# Antibody variants against a xanthine-guanine phosphoribosyltransferase

Target, xanthine-guanine phosphoribosyltransferase from Oleidesulfovibrio alaskensis: MADPDRYNKMFPVSWEQLHRDTRALSWRLMERGPFKGIVAITRGGLVPAAILARELEVRLVDTICIASYDWKSQGGISVLKGVEGDGEGWLIVDDLVDTGTTARAVREMLPKAHFATVYAKPSGRPVVDTYITEVSQDTWILFPWDSEIQYVQPLVNRRQEG

Starting Fv, with heavy (HC) and light (LC) chains each numbered sequentially: VH: EVKLLESGGGLVQPGGSQKLSCAASGFTFGFYWMSWVRQAPGKGLEWIGEIGEEGDEINYTPSLKDKFIISRDNAKNTLYLQMSKVRSEDTALYYCARLGIISKFYWGQGTTLTVSS VL: DIVMTQAAFSNPVTLGTSASISCRSSKSIENEYGIYLLYWYLQKPGQSPQLLIYQLFHRYSGVPDRFSSSGSGTDFTLRISRVEAEDVGVYYCAQNIEGPRTFGGGTKLEIK

This is the structural model for those sequences.
């Protein structure tokens, strides 16, 4: 199991950089359209999907909500909210493909959809159709919705008193 | 297209040993857990076990644990099932299966092992 | 081990009518997210099993909408509306909440 504290590199992404990269992604995706709709993989796919929906003029936006289930034999996932169909004519969007586990699950559910991410790591790259920037496997991408000057623990978790 | 081709079945005497093979193609073999499932004549499906991507994590049905050894060779895209001390109850169609993350099995055609009684 | 129990035969059905296939688990197969890790497979004559339904409610891609699944607690049902000749085979339920992975004994769908 990967330990987040073991990453050797950080790739901070500002809101401006995310916007530019997602617009670049939209340029690449124009050649594959038009799309009937967009499916965001929550939560990380929500912001990129909003940008892509605007740039590609797609009004129908849906979501797939997946949670990890810690079953050792497969690293299983739970589908909290799926979508119907085989994905023909649809664009699936996430912010990043890392190990590819989520992407492989989504491809099993929507095999005819086009799958895009803003960023990709080598282990996950083979399972997506379109991406903008590849970073190394040991890079921690710090997305703008996770940024602040200094990490501060939630207030409820800072107490040690009974 | 995912393709799985089992081989190595046939007739085996009680007490004997046998090794089944499964040749995989049409996907990146090392990305997926693989499984063996058997089906005795006229009976239902029985999961034997599974093996992780690197071959270092292997799980078995507990009652079958000492009878079977699952292994894989990622360089050859091949899954193996080694059987020992076979009995007539081990007569079955043996399927190689790729387990998808939503538990969709991609099955081979199966290879039949027959243990003479 | 979790035991999955099915009757060996369904009631025979006339083409175009509905059929129901029941499955019962020996203990809960609901995970911490409230998702039932129940799966339905169809094995047509002479073929390998194929996935119909995953995690109780989700039809696999390409499966007709006449297949649906429901259940709660430890009791689950696969319903087939407008049964067609191609639906003949043995239907298996399975669980994936804990190891070992287990299948029901299978229910054979019969056409009158």
């Amino acid at each position: 199991m990967a330990d987040p504290d073991r990453y050797n590199k950080m790739f901070p992404v500002s809101w401006e950089q995310l916007h530019r990269d997602t617009r670049a992604l939209s340029w690449r995706l124009m050649e594959r359209g038009p799309f009937k709709g967009i499916v965001a993989i929550t939560r990380g796919g929500l912001v990129p999907a909003a940008i892509l929906a605007r740039e590609l003029e797609v009004r129908l936006v849906d979501t797939i909500c997946i949670a990890s289930y810690d079953w050792k034999s497969q690293g299983g996932i739970s589908v909290l909210k799926g979508v119907e169909g085989d994905g023909e004519g649809w664009l699936i969007v996430d912010d990043l493909v890392d190990t590819g586990t989520t992407a492989r699950a989504v491809r099993e559910m929507l095999p005819k959809a086009h799958f895009a991410t803003v960023y990709a790591k080598p282990s996950g790259r083979p399972v997506v159709d379109t991406y903008i920037t590849e970073v190394s496997q040991d890079t921690w991408i710090l997305f703008p919705w996770d940024s602040e000057i200094q990490y501060v623990q939630p207030l409820v978790n800072r107490r040690q008193e009974g | 297209e995912v393709k799985l081709l089992e081989s190595g079945g046939g007739l085996v005497q009680p007490g004997g040993s046998q090794k089944l093979s499964c040749a995989a193609s049409g996907f990146t073999f090392g990305f997926y857990w693989m499984s063996w499932v058997r089906q005795a004549p006229g009976k239902g499906l029985e999961w034997i076990g599974e093996i992780g991507e690197e071959g270092d994590e292997i799980n078995y049905t507990p009652s079958l644990k000492d009878k079977f050894i699952i292994s894989r060779d990622n360089a050859k895209n091949t899954l193996y099932l080694q059987m020992s001390k076979v009995r007539s109850e081990d007569t079955a169609l043996y399927y190689c299966a790729r387990l998808g993350i939503i538990s969709k099995f991609y099955w081979g055609q199966g290879t039949t092992l027959t243990v003479s009684s | 081990d979790i035991v999955m129990t099915q009757a060996a035969f369904s009631n025979p059905v006339t083409l175009g009518t509905s059929a129901s296939i029941s499955c019962r688990s020996s203990k809960s197969i609901e995970n911490e997210y409230g998702i039932y890790l129940l799966y339905w497979y169809l094995q047509k004559p002479g073929q390998s099993p194929q996935l119909l339904i995953y995690q109780l409610f989700h039809r696999y891609s390409g499966v007709p909408d006449r297949f649906s699944s429901s259940g709660s607690g430890t009791d689950f049902t696969l319903r087939i509306s407008r049964v067609e000749a191609e639906d003949v085979g043995v239907y298996y339920c399975a669980q994936n909440i804990e190891g070992p992975r287990t299948f029901g004994g299978g229910t054979k769908l019969e056409i009158k």

All structures and binding outcomes reported here were computed, and none was measured.

## 1. LC S61I

LC S61, in CDR-L2, lay against target D86. The mutant carrying isoleucine there scored level with the parent, which was retained.

I61 kept the D86 contact and reached target P111. Elsewhere, HC Y32 left target R104, and HC I102 lost its packing and backbone hydrogen bond with target E108. These losses may have offset the added contact.

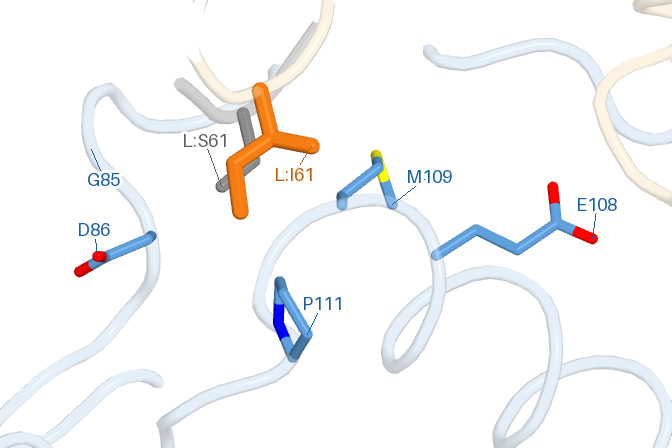
LC S61I near target D86 and P111, with the old side chain in gray, the new one in orange and target residues in blue. Dashes in these pictures mark polar contacts in a single prediction; the discussion ignores those that don't recur across predictions.

## 2. HC F31Q, HC Y32Q and LC H58T

In CDR-H1, HC F31 packed against target P126 and HC Y32 against target R104. In CDR-L2, LC H58 touched target V79 and hydrogen-bonded to its backbone. Swapping all three gave a large predicted loss, and the parent stayed.

The mutant could not be placed reliably on the target. Replacing three rings with smaller polar side chains probably removed useful packing, although the cost could not be assigned to any one swap.

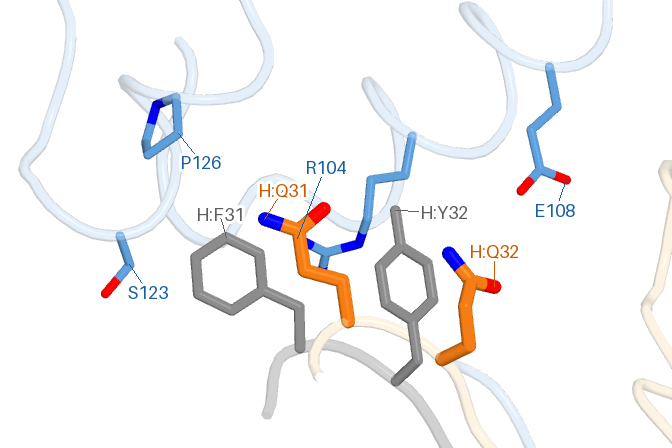
HC F31Q and HC Y32Q, shown with target R104, E108 and P126.

## 3. HC F31L, LC N31G and LC N96Y

HC F31 rested on target P126. LC N31, in CDR-L1, packed against target Y69 and hydrogen-bonded to target S78, while LC N96, in CDR-L3, only grazed target Y69 and W71. This mutant scored far below the parent and was dropped.

No dependable model of the complex emerged. Glycine could not supply the side-chain hydrogen bond, and tyrosine may have crowded the target's aromatic residues, but neither swap was tested alone.

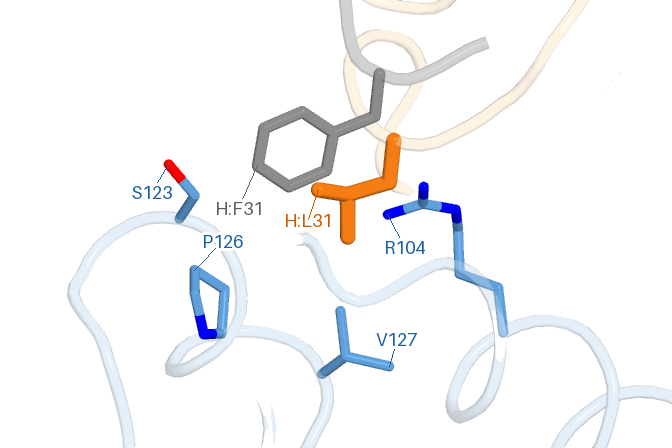
HC F31L, shown with target R104, P126 and V127.

## 4. HC Y32R

This swap put arginine in place of the CDR-H1 tyrosine that packed against target R104. The result was a predicted loss, so the parent was kept.

The binding geometry was too uncertain to assign new contacts. An aromatic ring can lie favorably against an arginine, whereas a second arginine would probably bring charge repulsion.

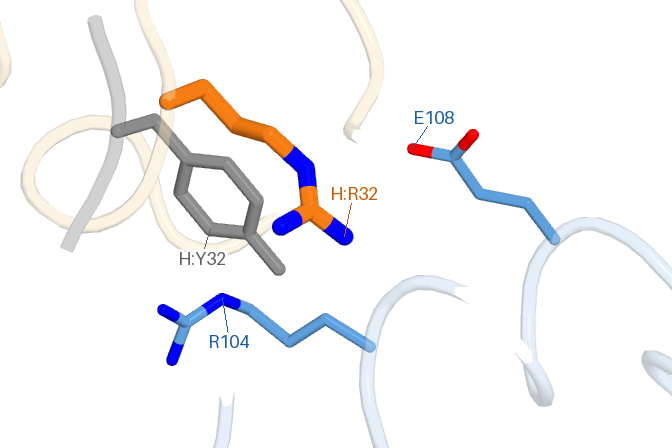
HC Y32R, shown with target R104 and E108.

## 5. HC I101E

HC I101, in CDR-H3, packed against target I77, T101 and A105, and its backbone hydrogen-bonded to target E108. Glutamate produced a predicted gain, and this mutant became the parent.

E101 formed a salt bridge with target R104 and a hydrogen bond to target Q74, packing against both. It kept the T101, A105 and E108 contacts but gave up packing on I77, and LC Y33 lost a hydrogen bond to the backbone of target S68. Glutamate probably suited the site because its methylene groups could still pack while its carboxylate reached the arginine.

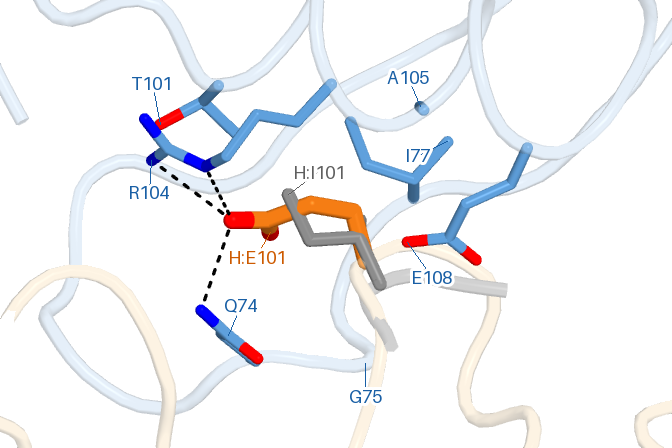
HC I101E among target Q74, I77, T101, R104, A105 and E108.

## 6. HC W33D

HC W33, in CDR-H1, covered target S73 and Q74 in an exposed loop. With aspartate there, the mutant scored below the parent and was not carried forward.

D33 made a salt bridge with target K72, packed against Q74 and hydrogen-bonded to it through the backbone. HC E50 also paired with K72, and LC R101 touched target W71. The added contacts did not explain the loss. Possibly, salt bridges exposed to water were a poor exchange for the broad tryptophan ring.

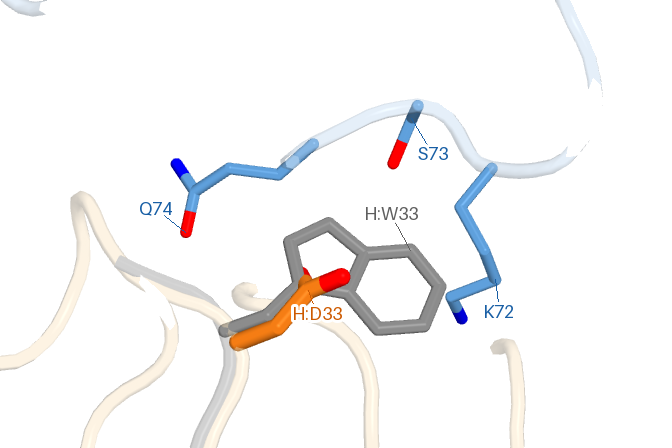
HC W33D beside target K72, S73 and Q74.

## 7. LC Y33N

LC Y33, in CDR-L1, lay against target A67 and L80. Asparagine left predicted binding essentially unchanged, and the parent kept its tyrosine.

N33 traded that packing for a hydrogen bond to the backbone of target S68. LC E32 gained contact with target Y69, and LC Y54 with target V79. The new interactions apparently made up for the ring, suggesting that this position did not require an aromatic residue.

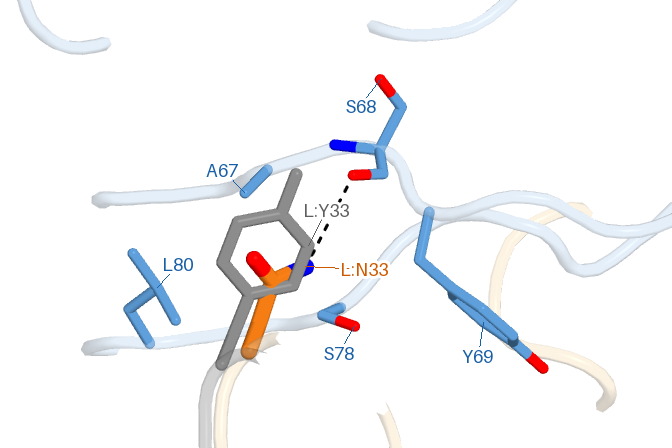
LC Y33N near target A67, S68 and L80.

## 8. LC I35Y

LC I35, in CDR-L1, packed against S78 and L80 on a target strand. A large predicted loss followed the swap to tyrosine, which was discarded.

The mutant had no trustworthy bound arrangement. The long, rigid side chain was probably too large for the space between the loop and the strand.

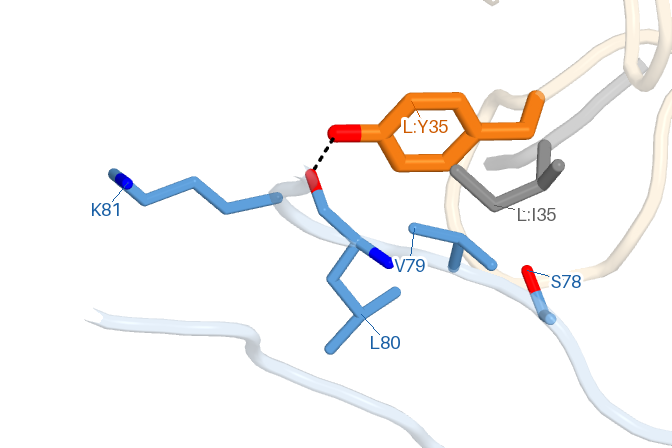
LC I35Y, shown with target S78, V79 and L80.

## 9. LC I35V

The same isoleucine, resting on target S78 and L80, was shortened to valine. This mutant scored about the same as the parent, so I35 remained.

V35 held S78 but no longer reached L80, while LC Y33 picked up target Y69. Taken with the tyrosine result, this suggested that the site tolerated a slightly smaller branched side chain much better than a bulky one.

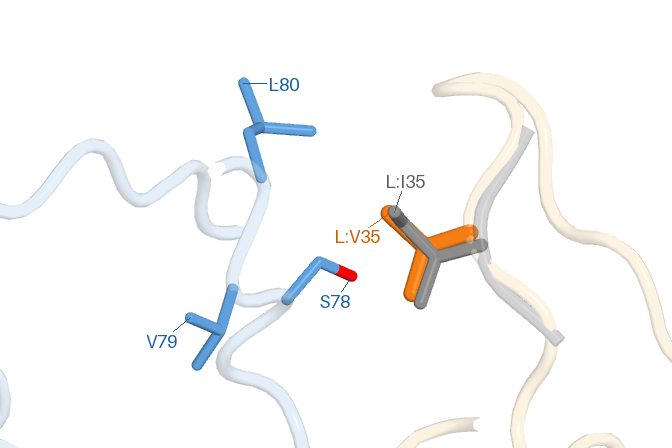
LC I35V against target S78, V79 and L80.

## 10. LC S61Y

In the current parent, LC S61 touched target P111. The tyrosine mutant scored above that parent and replaced it.

Y61 packed against both target D86 and P111. LC Y33 regained its hydrogen bond to the target S68 backbone, while HC I102 stopped packing on target E108. Isoleucine had reached the same residues without a gain in an earlier parent, so reach alone was an unlikely explanation. A flat ring with a polar tip may have better matched a proline next to an aspartate.

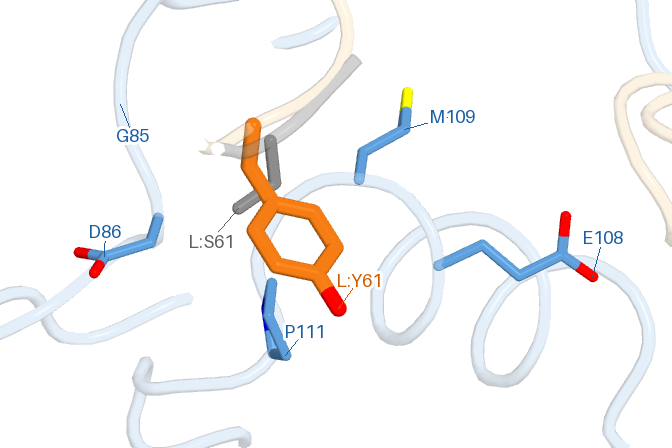
LC S61Y near target D86 and P111.

## 11. HC W33Y, LC Q55W and LC N96Y

HC W33 packed against target S73, and LC N96 brushed target Q74. LC Q55, in CDR-L2, hydrogen-bonded to the backbone of target I77 and V79. Together the swaps caused a large predicted loss, and the parent was retained.

The position of the mutant on the target was unresolved. Tryptophan probably could not reproduce the glutamine amide's bonds to the strand. However, N96Y had also been present in mutant 3, and the individual effects were not separated.

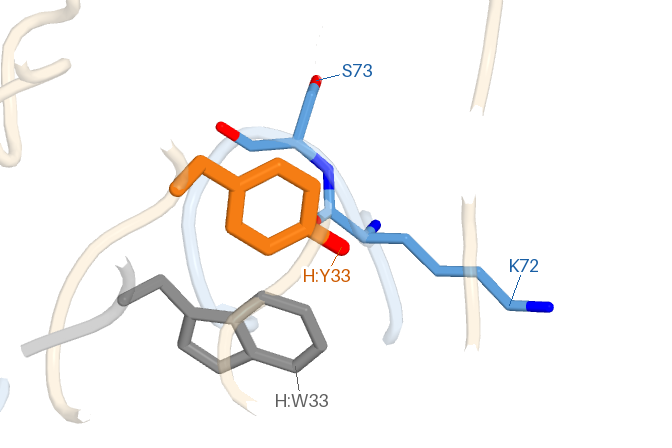
HC W33Y, shown with target K72 and S73.

## 12. HC G100A, HC I102L and LC Y54G

In CDR-H3, HC G100 lay just within reach of target G75 and E108, while HC I102 packed against target M109 and made a backbone hydrogen bond to E108. The framework residue LC Y54 lightly touched target V79 and M109. The mutant scored far below the parent and was set aside.

No reliable complex was obtained. The HC swaps may have distorted CDR-H3, or removing the tyrosine may have left a cavity near it.

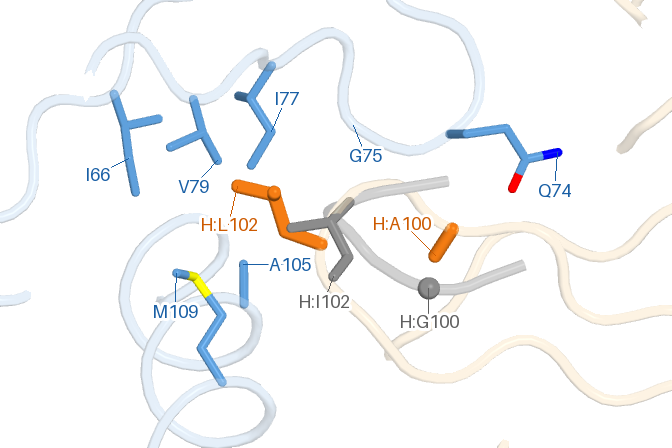
HC G100A and HC I102L, shown with target G75, I77, A105 and M109.

## 13. HC L99D, HC E101I and LC Y33N

HC L99, in CDR-H3, made only marginal contact with target G75. HC E101, here returned to isoleucine, formed a salt bridge with target R104, packed against T101, R104 and A105, and made backbone hydrogen bonds to I77 and E108. LC Y33 packed against target A67 and Y69 and hydrogen-bonded to the S68 backbone. The combination gave a predicted gain and became the parent.

D99 made a backbone hydrogen bond to target Q74. I101 packed against target Q74, I77, T101 and A105 and kept the E108 bond. N33 touched target A67 and S78 and hydrogen-bonded to S78. Elsewhere, HC E50 formed a salt bridge with target K72 and HC F31 reached target V127. Packing was lost between HC Y32, W33 and Y106 and target R104, S73 and E108, respectively.

Y33N alone had been neutral, and glutamate had earlier outscored isoleucine at HC 101. The gain may therefore have come from L99D or from the swaps acting together, but no mutant distinguished these possibilities.

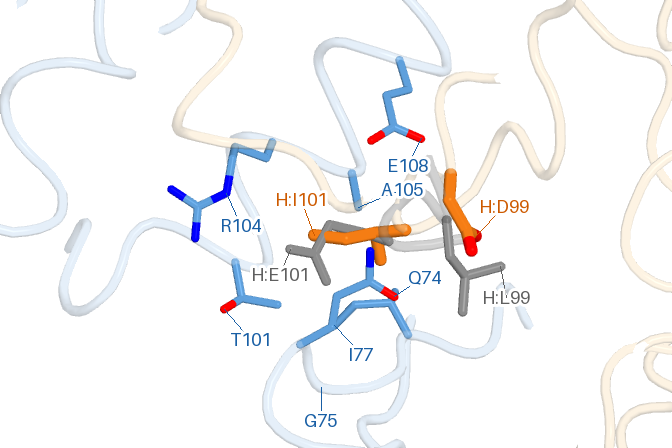
HC L99D and HC E101I among target Q74, I77, T101, R104, A105 and E108.

## 14. HC E50Y, HC G100R and LC H58V

HC E50, in CDR-H2, packed against target K72 and formed a salt bridge with it. HC G100 skimmed target Q74 and E108. LC H58 touched target V79 and K81 and hydrogen-bonded to the V79 backbone. The predicted loss was large, and the parent stood.

The mutant lacked a credible binding geometry. Removing the salt bridge, removing the histidine's hydrogen bond or forcing arginine into a glycine's space could each have contributed.

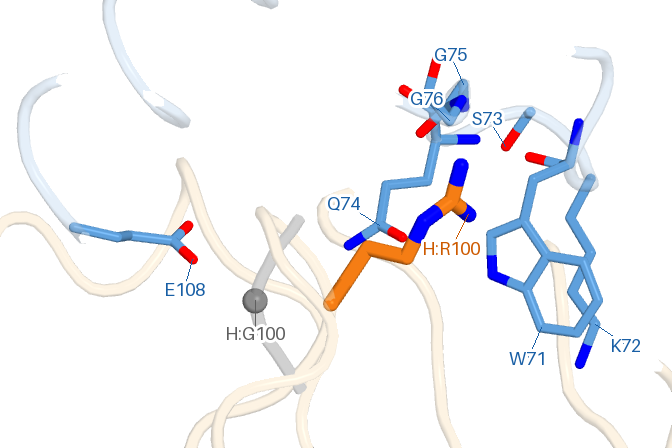
HC G100R laid onto the parent's pose, with target W71, K72, Q74, G75 and E108.

## Best design and what the predictions favored

Mutant 13 was the best design and scored far above the start, with a confidently modelled interface. It carried HC L99D, LC Y33N and LC S61Y, with HC 101 back at its original isoleucine.

Final sequence: VH: EVKLLESGGGLVQPGGSQKLSCAASGFTFGFYWMSWVRQAPGKGLEWIGEIGEEGDEINYTPSLKDKFIISRDNAKNTLYLQMSKVRSEDTALYYCARDGIISKFYWGQGTTLTVSS VL: DIVMTQAAFSNPVTLGTSASISCRSSKSIENENGIYLLYWYLQKPGQSPQLLIYQLFHRYYGVPDRFSSSGSGTDFTLRISRVEAEDVGVYYCAQNIEGPRTFGGGTKLEIK

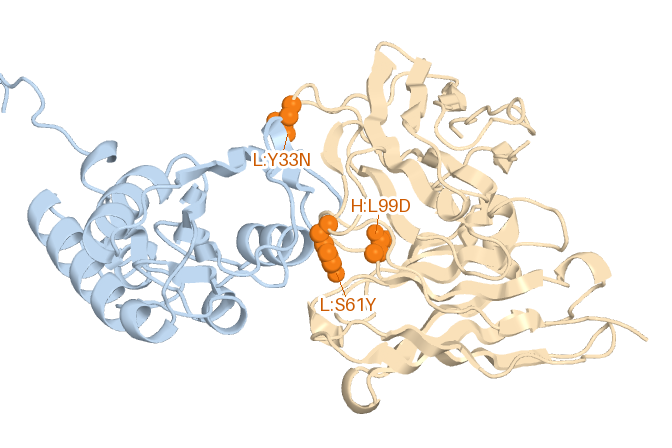
The final complex, with the target in pale blue, the binder in pale orange and side chains that differ from the start as orange spheres.

Along the target strand from I77 to K81, the predictions favored hydrogen-bonding side chains at LC N31, Q55 and H58, though these were only changed in combinations. LC 35 suited isoleucine or valine, and LC 33 accepted tyrosine or asparagine. Beyond the strand, LC R59 paired with target E84, and tyrosine was preferred at LC 61, against target D86 and P111.

At the target helix spanning T101 to M109, CDR-H3 supplied packing and backbone hydrogen bonds to E108. HC 101 took either isoleucine or a glutamate reaching target R104, depending on the accompanying swaps. At the target loop from K72 to Q74, the best design combined tryptophan at HC 33 with acidic residues at HC 50 and 99.

The predictions argued against arginine at HC 32, aspartate at HC 33 and a bulky ring at LC 35. With less certainty about the individual swaps, they also disfavored combinations that enlarged HC G100, placed tyrosine at LC 96 or removed the side chains hydrogen-bonding to the target strand.